Researcher: The target is a TetR-type helix-turn-helix domain protein from Hyphomicrobiales. The site spans several helices and their adjoining loops, with arginines, tyrosines and small residues at the surface.

Target sequence: MPDLLDPERTSPRQARARQTVAILFEATAQLLERADHGAVTTNHIAERAGFSIGTLYRYFSGKSALFKAMAIHEMDRHEREICAALAGTRADRVGDIVRLAIRPTLRPFEGRPAVRRALLKAAFDSPELGLRYERMVTRISRALVEAVAAKALDAPRRPTPEAEFIMLRGVVGAIRSDVLFGGGRVGTPDFEEALVDAVSAYFTR

Starting 82-residue minibinder: SEEERERLERELREVAAEYERLTFAREDRLLAEAAARGPEALAAAEAEIDAVQDDEETRRKMTPEERELLDRMQRLEDRLDR

Structure prediction before any mutation:
Amino acid sequence: MPDLLDPERTSPRQARARQTVAILFEATAQLLERADHGAVTTNHIAERAGFSIGTLYRYFSGKSALFKAMAIHEMDRHEREICAALAGTRADRVGDIVRLAIRPTLRPFEGRPAVRRALLKAAFDSPELGLRYERMVTRISRALVEAVAAKALDAPRRPTPEAEFIMLRGVVGAIRSDVLFGGGRVGTPDFEEALVDAVSAYFTR
Amino acid sequence: SEEERERLERELREVAAEYERLTFAREDRLLAEAAARGPEALAAAEAEIDAVQDDEETRRKMTPEERELLDRMQRLEDRLDR
């Protein structure tokens, strides 16, 4: 299943599967943003996507498997987006470089808060997703430290291993708290700036 | 119970794997037969496989084994949603 989302490894069957999976993910996102109380079913998803239920079950054993696959897809896209931005930036100030990791973390589903909430809940209830999350955050944190070291003019310090572990996990923790239990912070400039300041401090203080 | 949920999820994964195997094997056979007839036949078979179809048409094309697996998957998911 992971290879179905990799454009560099596409056979004709895999190309068809990738298209079908993408349509199922989009239908699911649309239903989650419209659902009054989260009564999204595989029958609703298949109907919205324009597929039979039999087609949906060729790719996903059920709603839980589909949400898990969406979460994995989003984590992979998120990591690639941030790491590419860090590698390609011409920014030379710690705060500007740090923001490249933080801003995309604030809006991982194109501003779909109900989708973000549903996939966050799925991620924290699954040991498999927990391990993927840990791998993703470790890679992004390493990429951030290396980008600052290579490019920043105002970074007198390299974070300790403990600081590297904490810096982005703290960001995600604050976002999770707001998304699941608050909020209104995630969409504000003040919240973004506070997160940038907190992470930047590990490089400057 | 948590133990019952885990058993149902394992069974669902097993049934889903067999359903996937059977449906793709049927498609592979159709594509191979079409390829033997030539590129126009292959293109038509690929278009038919890719076509959006309702539940009645999809079930009509299934073998009895595929239909039983599908029905079983839906029953297992209904139980897991409780």

Modeller: All the structures and outcomes here are computed predictions, without experimental confirmation.

Researcher: What comes of changing the binder's Glu27 to Lys, Asp50 to Trp and Glu77 to Arg?

Modeller: A large predicted loss against the starting design, our initial reference. Glu27 and Asp50 originally form salt bridges with target Arg58 and Arg16, respectively, while Glu77 hydrogen-bonds to the backbone of target Lys63. The variant has no reliable placement. Removing acids from beside basic residues probably hurts, though no single replacement can be blamed.

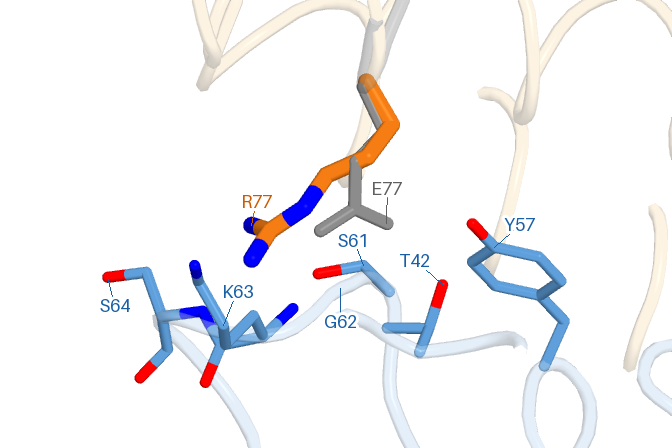
Glu77 to Arg, overlaid on the reference pose near target Gly62 and Lys63, with the old side chain gray, the new orange and target residues blue. These views use one predicted model apiece and draw its polar contacts as dashes; the description keeps to bonds found in a majority of the models.

Researcher: And Leu12 to Tyr?

Modeller: It is predicted to diminish binding sharply. Leu12, in the binder's first helix, rests against target Ser61. With tyrosine, no dependable binding arrangement emerges, perhaps because the rigid ring is too bulky there.

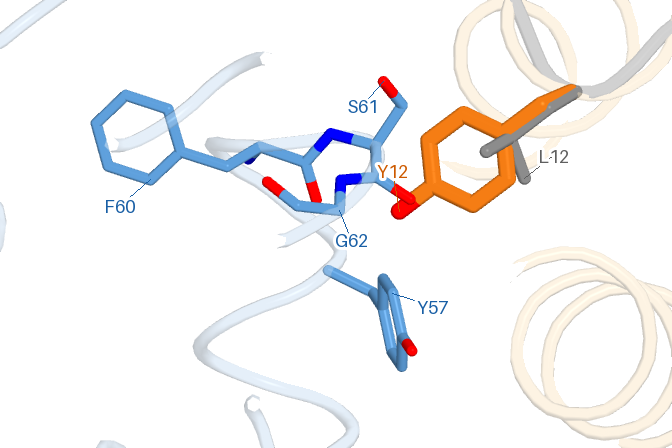
Leu12 to Tyr, overlaid on the reference pose near target Ser61.

Researcher: How about Asp28 to Glu, Leu70 to Met and Met73 to Arg?

Modeller: That design underperforms badly in silico. In the reference, Asp28 pairs with target Arg13, while Leu70 and Met73, in the fourth helix, lie against target Tyr57. The new contacts are uncertain. A charge may disrupt that hydrophobic packing, but its effect isn't isolated.

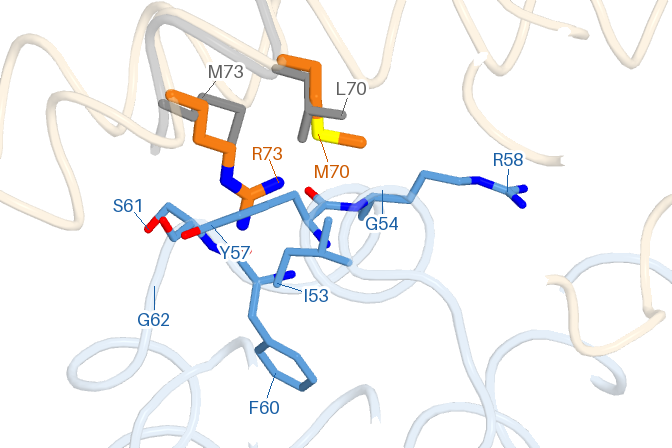
Met73 to Arg and Leu70 to Met, overlaid on the reference pose near target Gly54, Tyr57 and Ser61.

Researcher: What about Leu70 to Tyr with Met73 to Ile?

Modeller: The predicted effect is strongly negative, and the binder cannot be placed with confidence. Leu70 normally fits against target Gly54 and Tyr57. Tyrosine might crowd that spot, or isoleucine's branch near the backbone might suit the helix poorly.

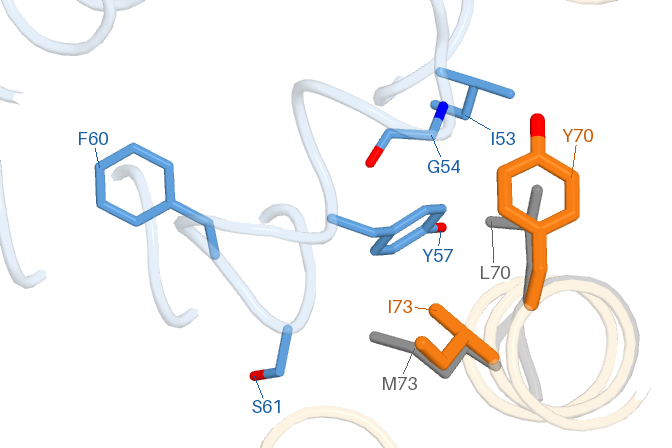
Leu70 to Tyr and Met73 to Ile, overlaid on the reference pose near target Gly54 and Tyr57.

Researcher: What happens with Gln53 to Leu, Asp55 to Glu and Met73 to Leu?

Modeller: Together they are predicted to boost binding. In a binder loop, Leu53 settles against target Gly50 and Phe51, where glutamine only grazed the surface. Glu55 keeps aspartate's hydrogen bond to the backbone of target Ile53 and adds packing against that residue. Leu73 still meets target Tyr57, though no longer Ser61. Elsewhere, binder Glu27 gains a salt bridge to target Arg16, and binder Glu77 a hydrogen bond to target Thr42. Closer fit may explain the gain, and all three replacements enter the reference.

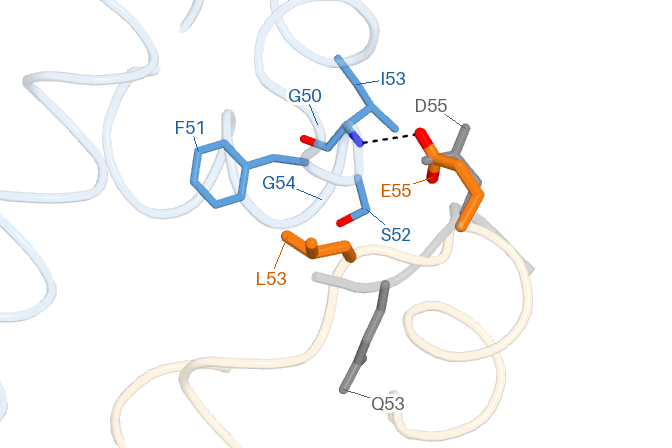
Asp55 to Glu and Gln53 to Leu beside target Gly50, Phe51, Ser52 and Ile53.

Researcher: And Leu12 to Lys with Ile49 to Glu?

Modeller: This design outperforms the reference in silico, so both carry forward. Lys12 keeps the contact with target Ser61, while Glu49 touches target Arg16 less than isoleucine did. Binder Thr23 gains a hydrogen bond to target Arg58, and binder Glu27 a salt bridge to target Arg13. However, binder Asp50 loses packing and Glu77 loses hydrogen bonds, so the contacts offer no simple explanation.

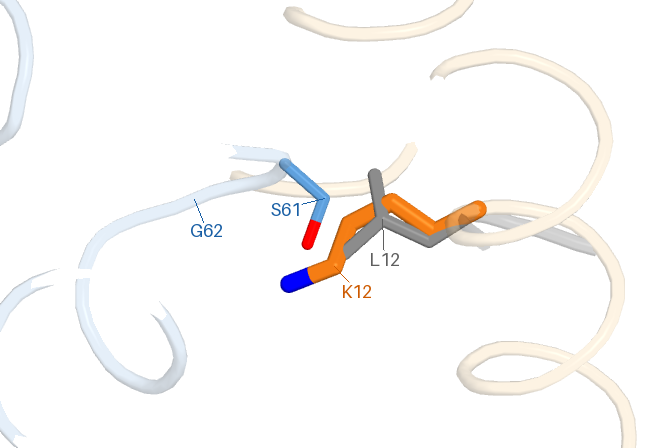
Leu12 to Lys beside target Ser61 and Gly62.

Researcher: What does Glu55 to Lys do?

Modeller: It is computed to be unfavorable. Lysine loses the hydrogen bond to the backbone of target Ile53 and only brushes target Ser52. Glutamate can accept a bond from a backbone NH, whereas lysine's side chain cannot, which probably accounts for the loss. Glu55 stays.

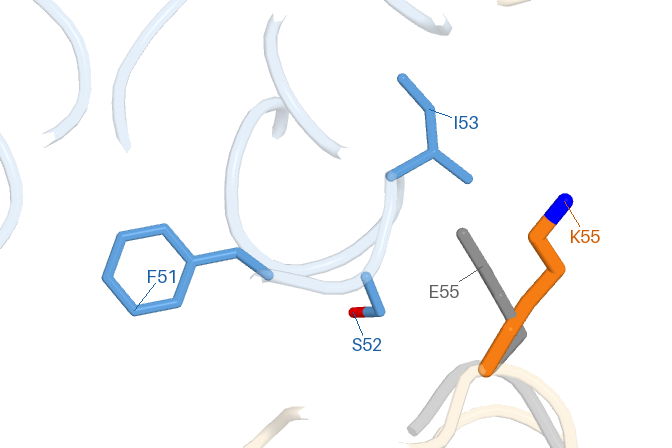
Glu55 to Lys beside target Ser52 and Ile53.

Researcher: How do Met62 to Gln and Leu70 to Phe fare?

Modeller: They bring a steep predicted loss, leaving no trustworthy pose. Met62 scarcely reaches target Gly54, whereas Leu70 sits against both Gly54 and Tyr57. Crowding by an aromatic ring is again plausible, although the loop replacement could contribute.

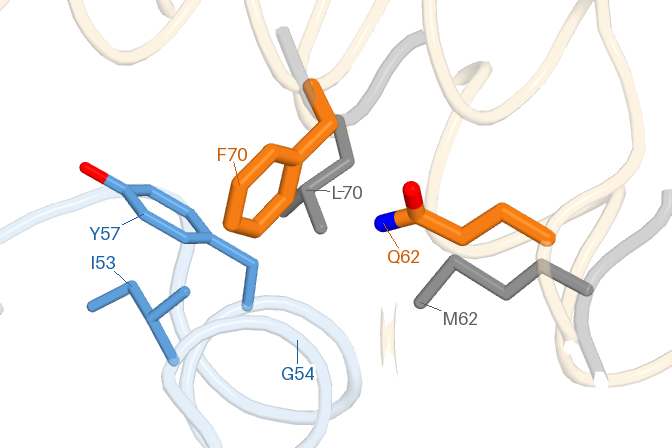
Leu70 to Phe and Met62 to Gln near target Ile53, Gly54 and Tyr57.

Researcher: What about Lys12 to Glu, Asp28 to Tyr and Val52 to Leu?

Modeller: The predicted effect is negative. Glu12 still touches target Ser61, but Tyr28 gives up the salt bridge to target Arg13 and finds no stable partner. Leu52 only skims target Phe51, which valine rested against. Binder Thr23 also loses its hydrogen bond to target Arg58, and binder Glu27 its bridge to target Arg16. Reduced engagement of the arginines may be responsible.

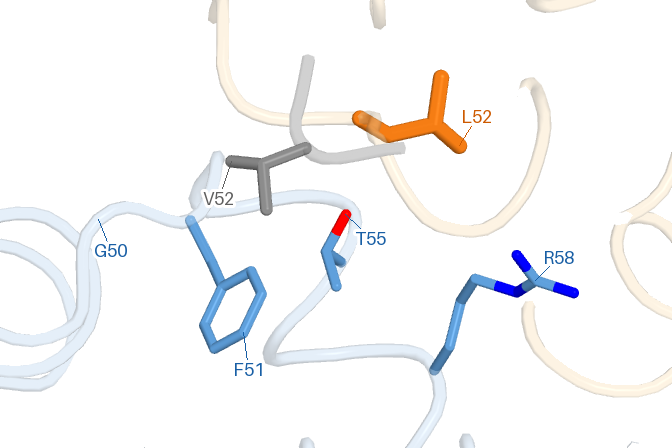
Val52 to Leu near target Gly50 and Phe51.

Researcher: And Glu20 to Gln?

Modeller: A predicted gain, and this becomes the reference. Glutamate hardly contacts target Arg58, while glutamine lies against it and hydrogen-bonds to the backbone of target Tyr57. Binder Glu49 also gains packing against target Arg16. The likely advantage is that an amide can donate a hydrogen bond to a backbone carbonyl, which a carboxylate cannot.

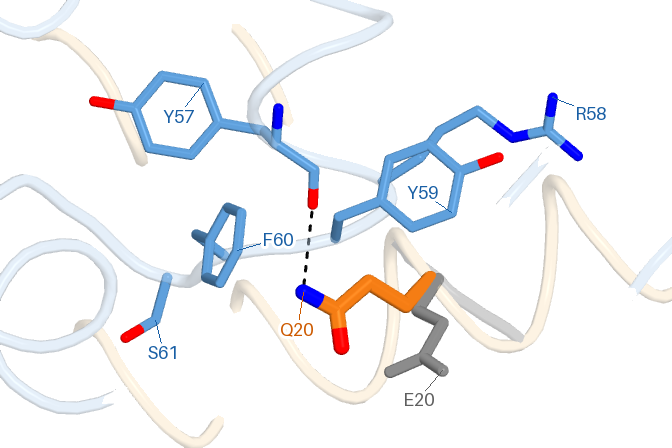
Glu20 to Gln beside target Tyr57 and Arg58.

Researcher: What follows from Tyr19 to His, Glu27 to Gln and Leu70 to Val?

Modeller: The combination is computed to be highly unfavorable, with no credible placement. In the reference, Tyr19 and Leu70 cover target Gly54 and Tyr57, and Glu27 bridges target Arg13, Arg16 and Arg58. Shrinking the first two and neutralizing the third probably undermines both packing and charge pairing.

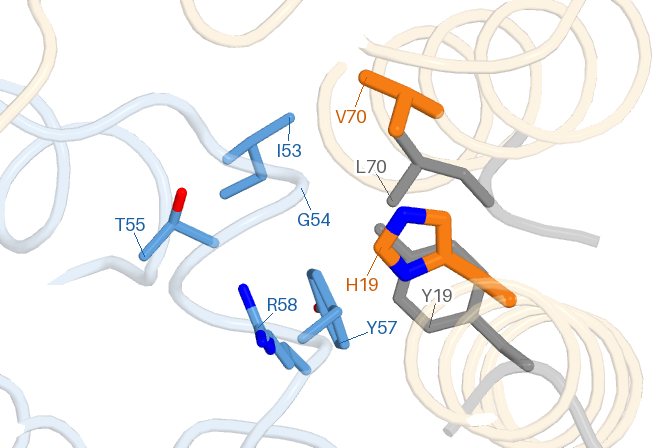
Tyr19 to His and Leu70 to Val near target Gly54, Tyr57 and Arg58.

Researcher: And Tyr19 to Leu alone?

Modeller: It underperforms in silico. Tyrosine hydrogen-bonds to the backbone of target Gly54 and lies across Gly54, Tyr57 and Arg58, whereas leucine just grazes Tyr57. Binder Thr23 and Phe24 lose contacts too, and new salt bridges from binder Glu49 to target Arg13 and Arg16 apparently don't compensate. This suggests that hydrophobicity cannot substitute for tyrosine's reach and hydroxyl.

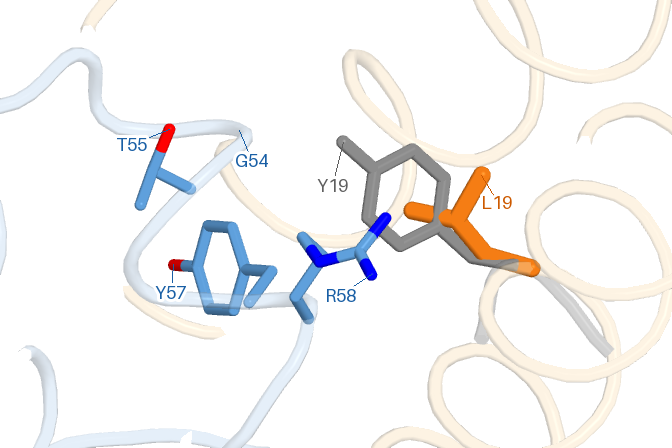
Tyr19 to Leu beside target Gly54, Tyr57 and Arg58.

Researcher: How about Thr58 to Ala with Leu73 to Met?

Modeller: Predicted binding is essentially unchanged, so the reference stands. Alanine loses threonine's hydrogen bond and most of its contact with target Ser52, while methionine meets target Tyr57 as leucine does. That bond seems dispensable, unless the replacements offset each other.

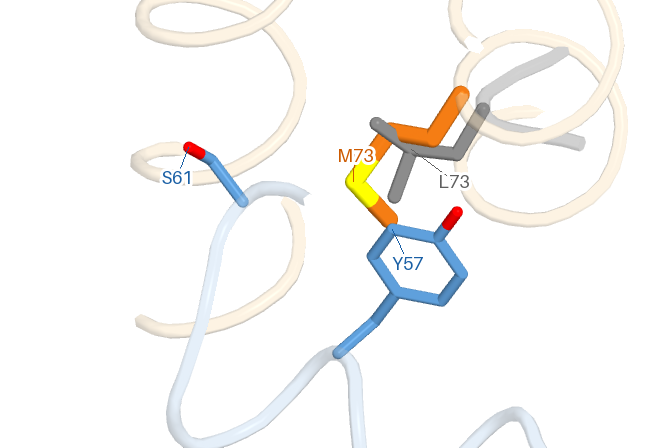
Leu73 to Met beside target Tyr57 and Ser61.

Researcher: And Thr58 to Met?

Modeller: The predicted effect is about neutral, and threonine stays. Methionine gives up the hydrogen bond but lies against target Ser52 and Gly54, again suggesting that this position needs no hydroxyl.

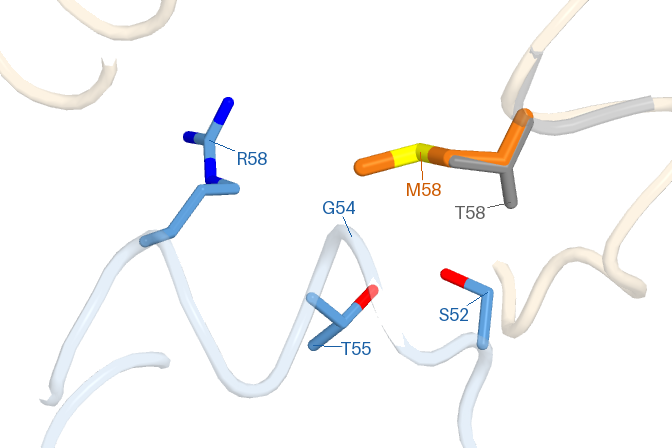
Thr58 to Met beside target Ser52 and Gly54.

Researcher: What does Phe24 to Gln do?

Modeller: It roughly matches the reference in silico and isn't adopted. Phenylalanine touches target Arg13, Arg58 and Tyr59, and glutamine retains only Arg13. Binder Thr23 also loses its hydrogen bond, and Glu49 its packing. The contacts don't explain why this costs so little.

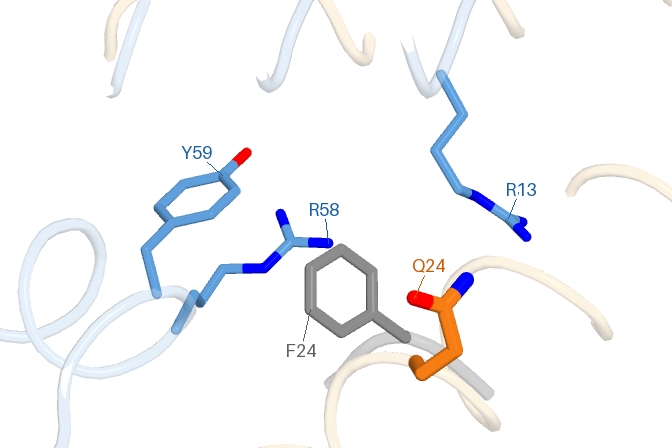
Phe24 to Gln beside target Arg13, Arg58 and Tyr59.

Researcher: Which design is best overall?

Modeller: The one combining Leu12 to Lys, Glu20 to Gln, Ile49 to Glu, Gln53 to Leu, Asp55 to Glu and Met73 to Leu. It far outperforms the start in silico, with a confidently predicted interface.

Final sequence: SEEERERLEREKREVAAEYQRLTFAREDRLLAEAAARGPEALAAAEAEEDAVLDEEETRRKMTPEERELLDRLQRLEDRLDR

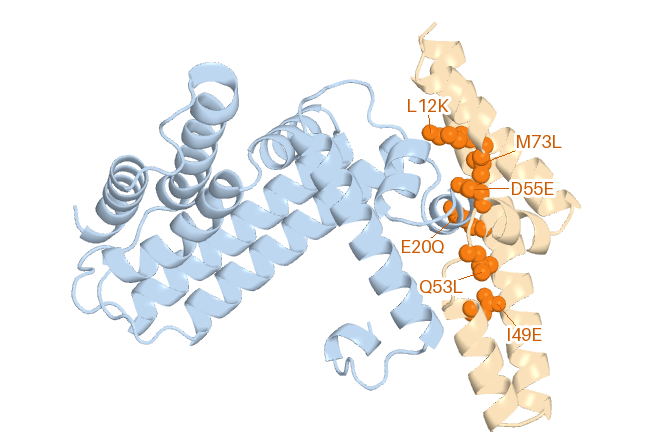
The final complex, with the target pale blue, the binder pale orange and side chains that differ from the start as orange spheres.

Researcher: So what does this target want from a binder?

Modeller: The predictions favor side chains that hydrogen-bond to its exposed backbone: binder Tyr19 to target Gly54, the amide of binder Gln20 to target Tyr57, and the acid of binder Glu55 to target Ile53. Single replacements support each of these.

They also favor acids at binder positions 27, 28 and 50 facing the target's arginines, an acid at 77 by target Lys63, and aliphatic packing around target Tyr57, from leucine at 70 and leucine or methionine at 73. That evidence comes from combined replacements, so it is less certain. Binder positions 24 and 58 appear more tolerant.

The predictions argue against tyrosine at binder position 12, leucine at 19 and lysine at 55, and more tentatively against aromatic rings at 70 or positive charges at 27, 73 and 77.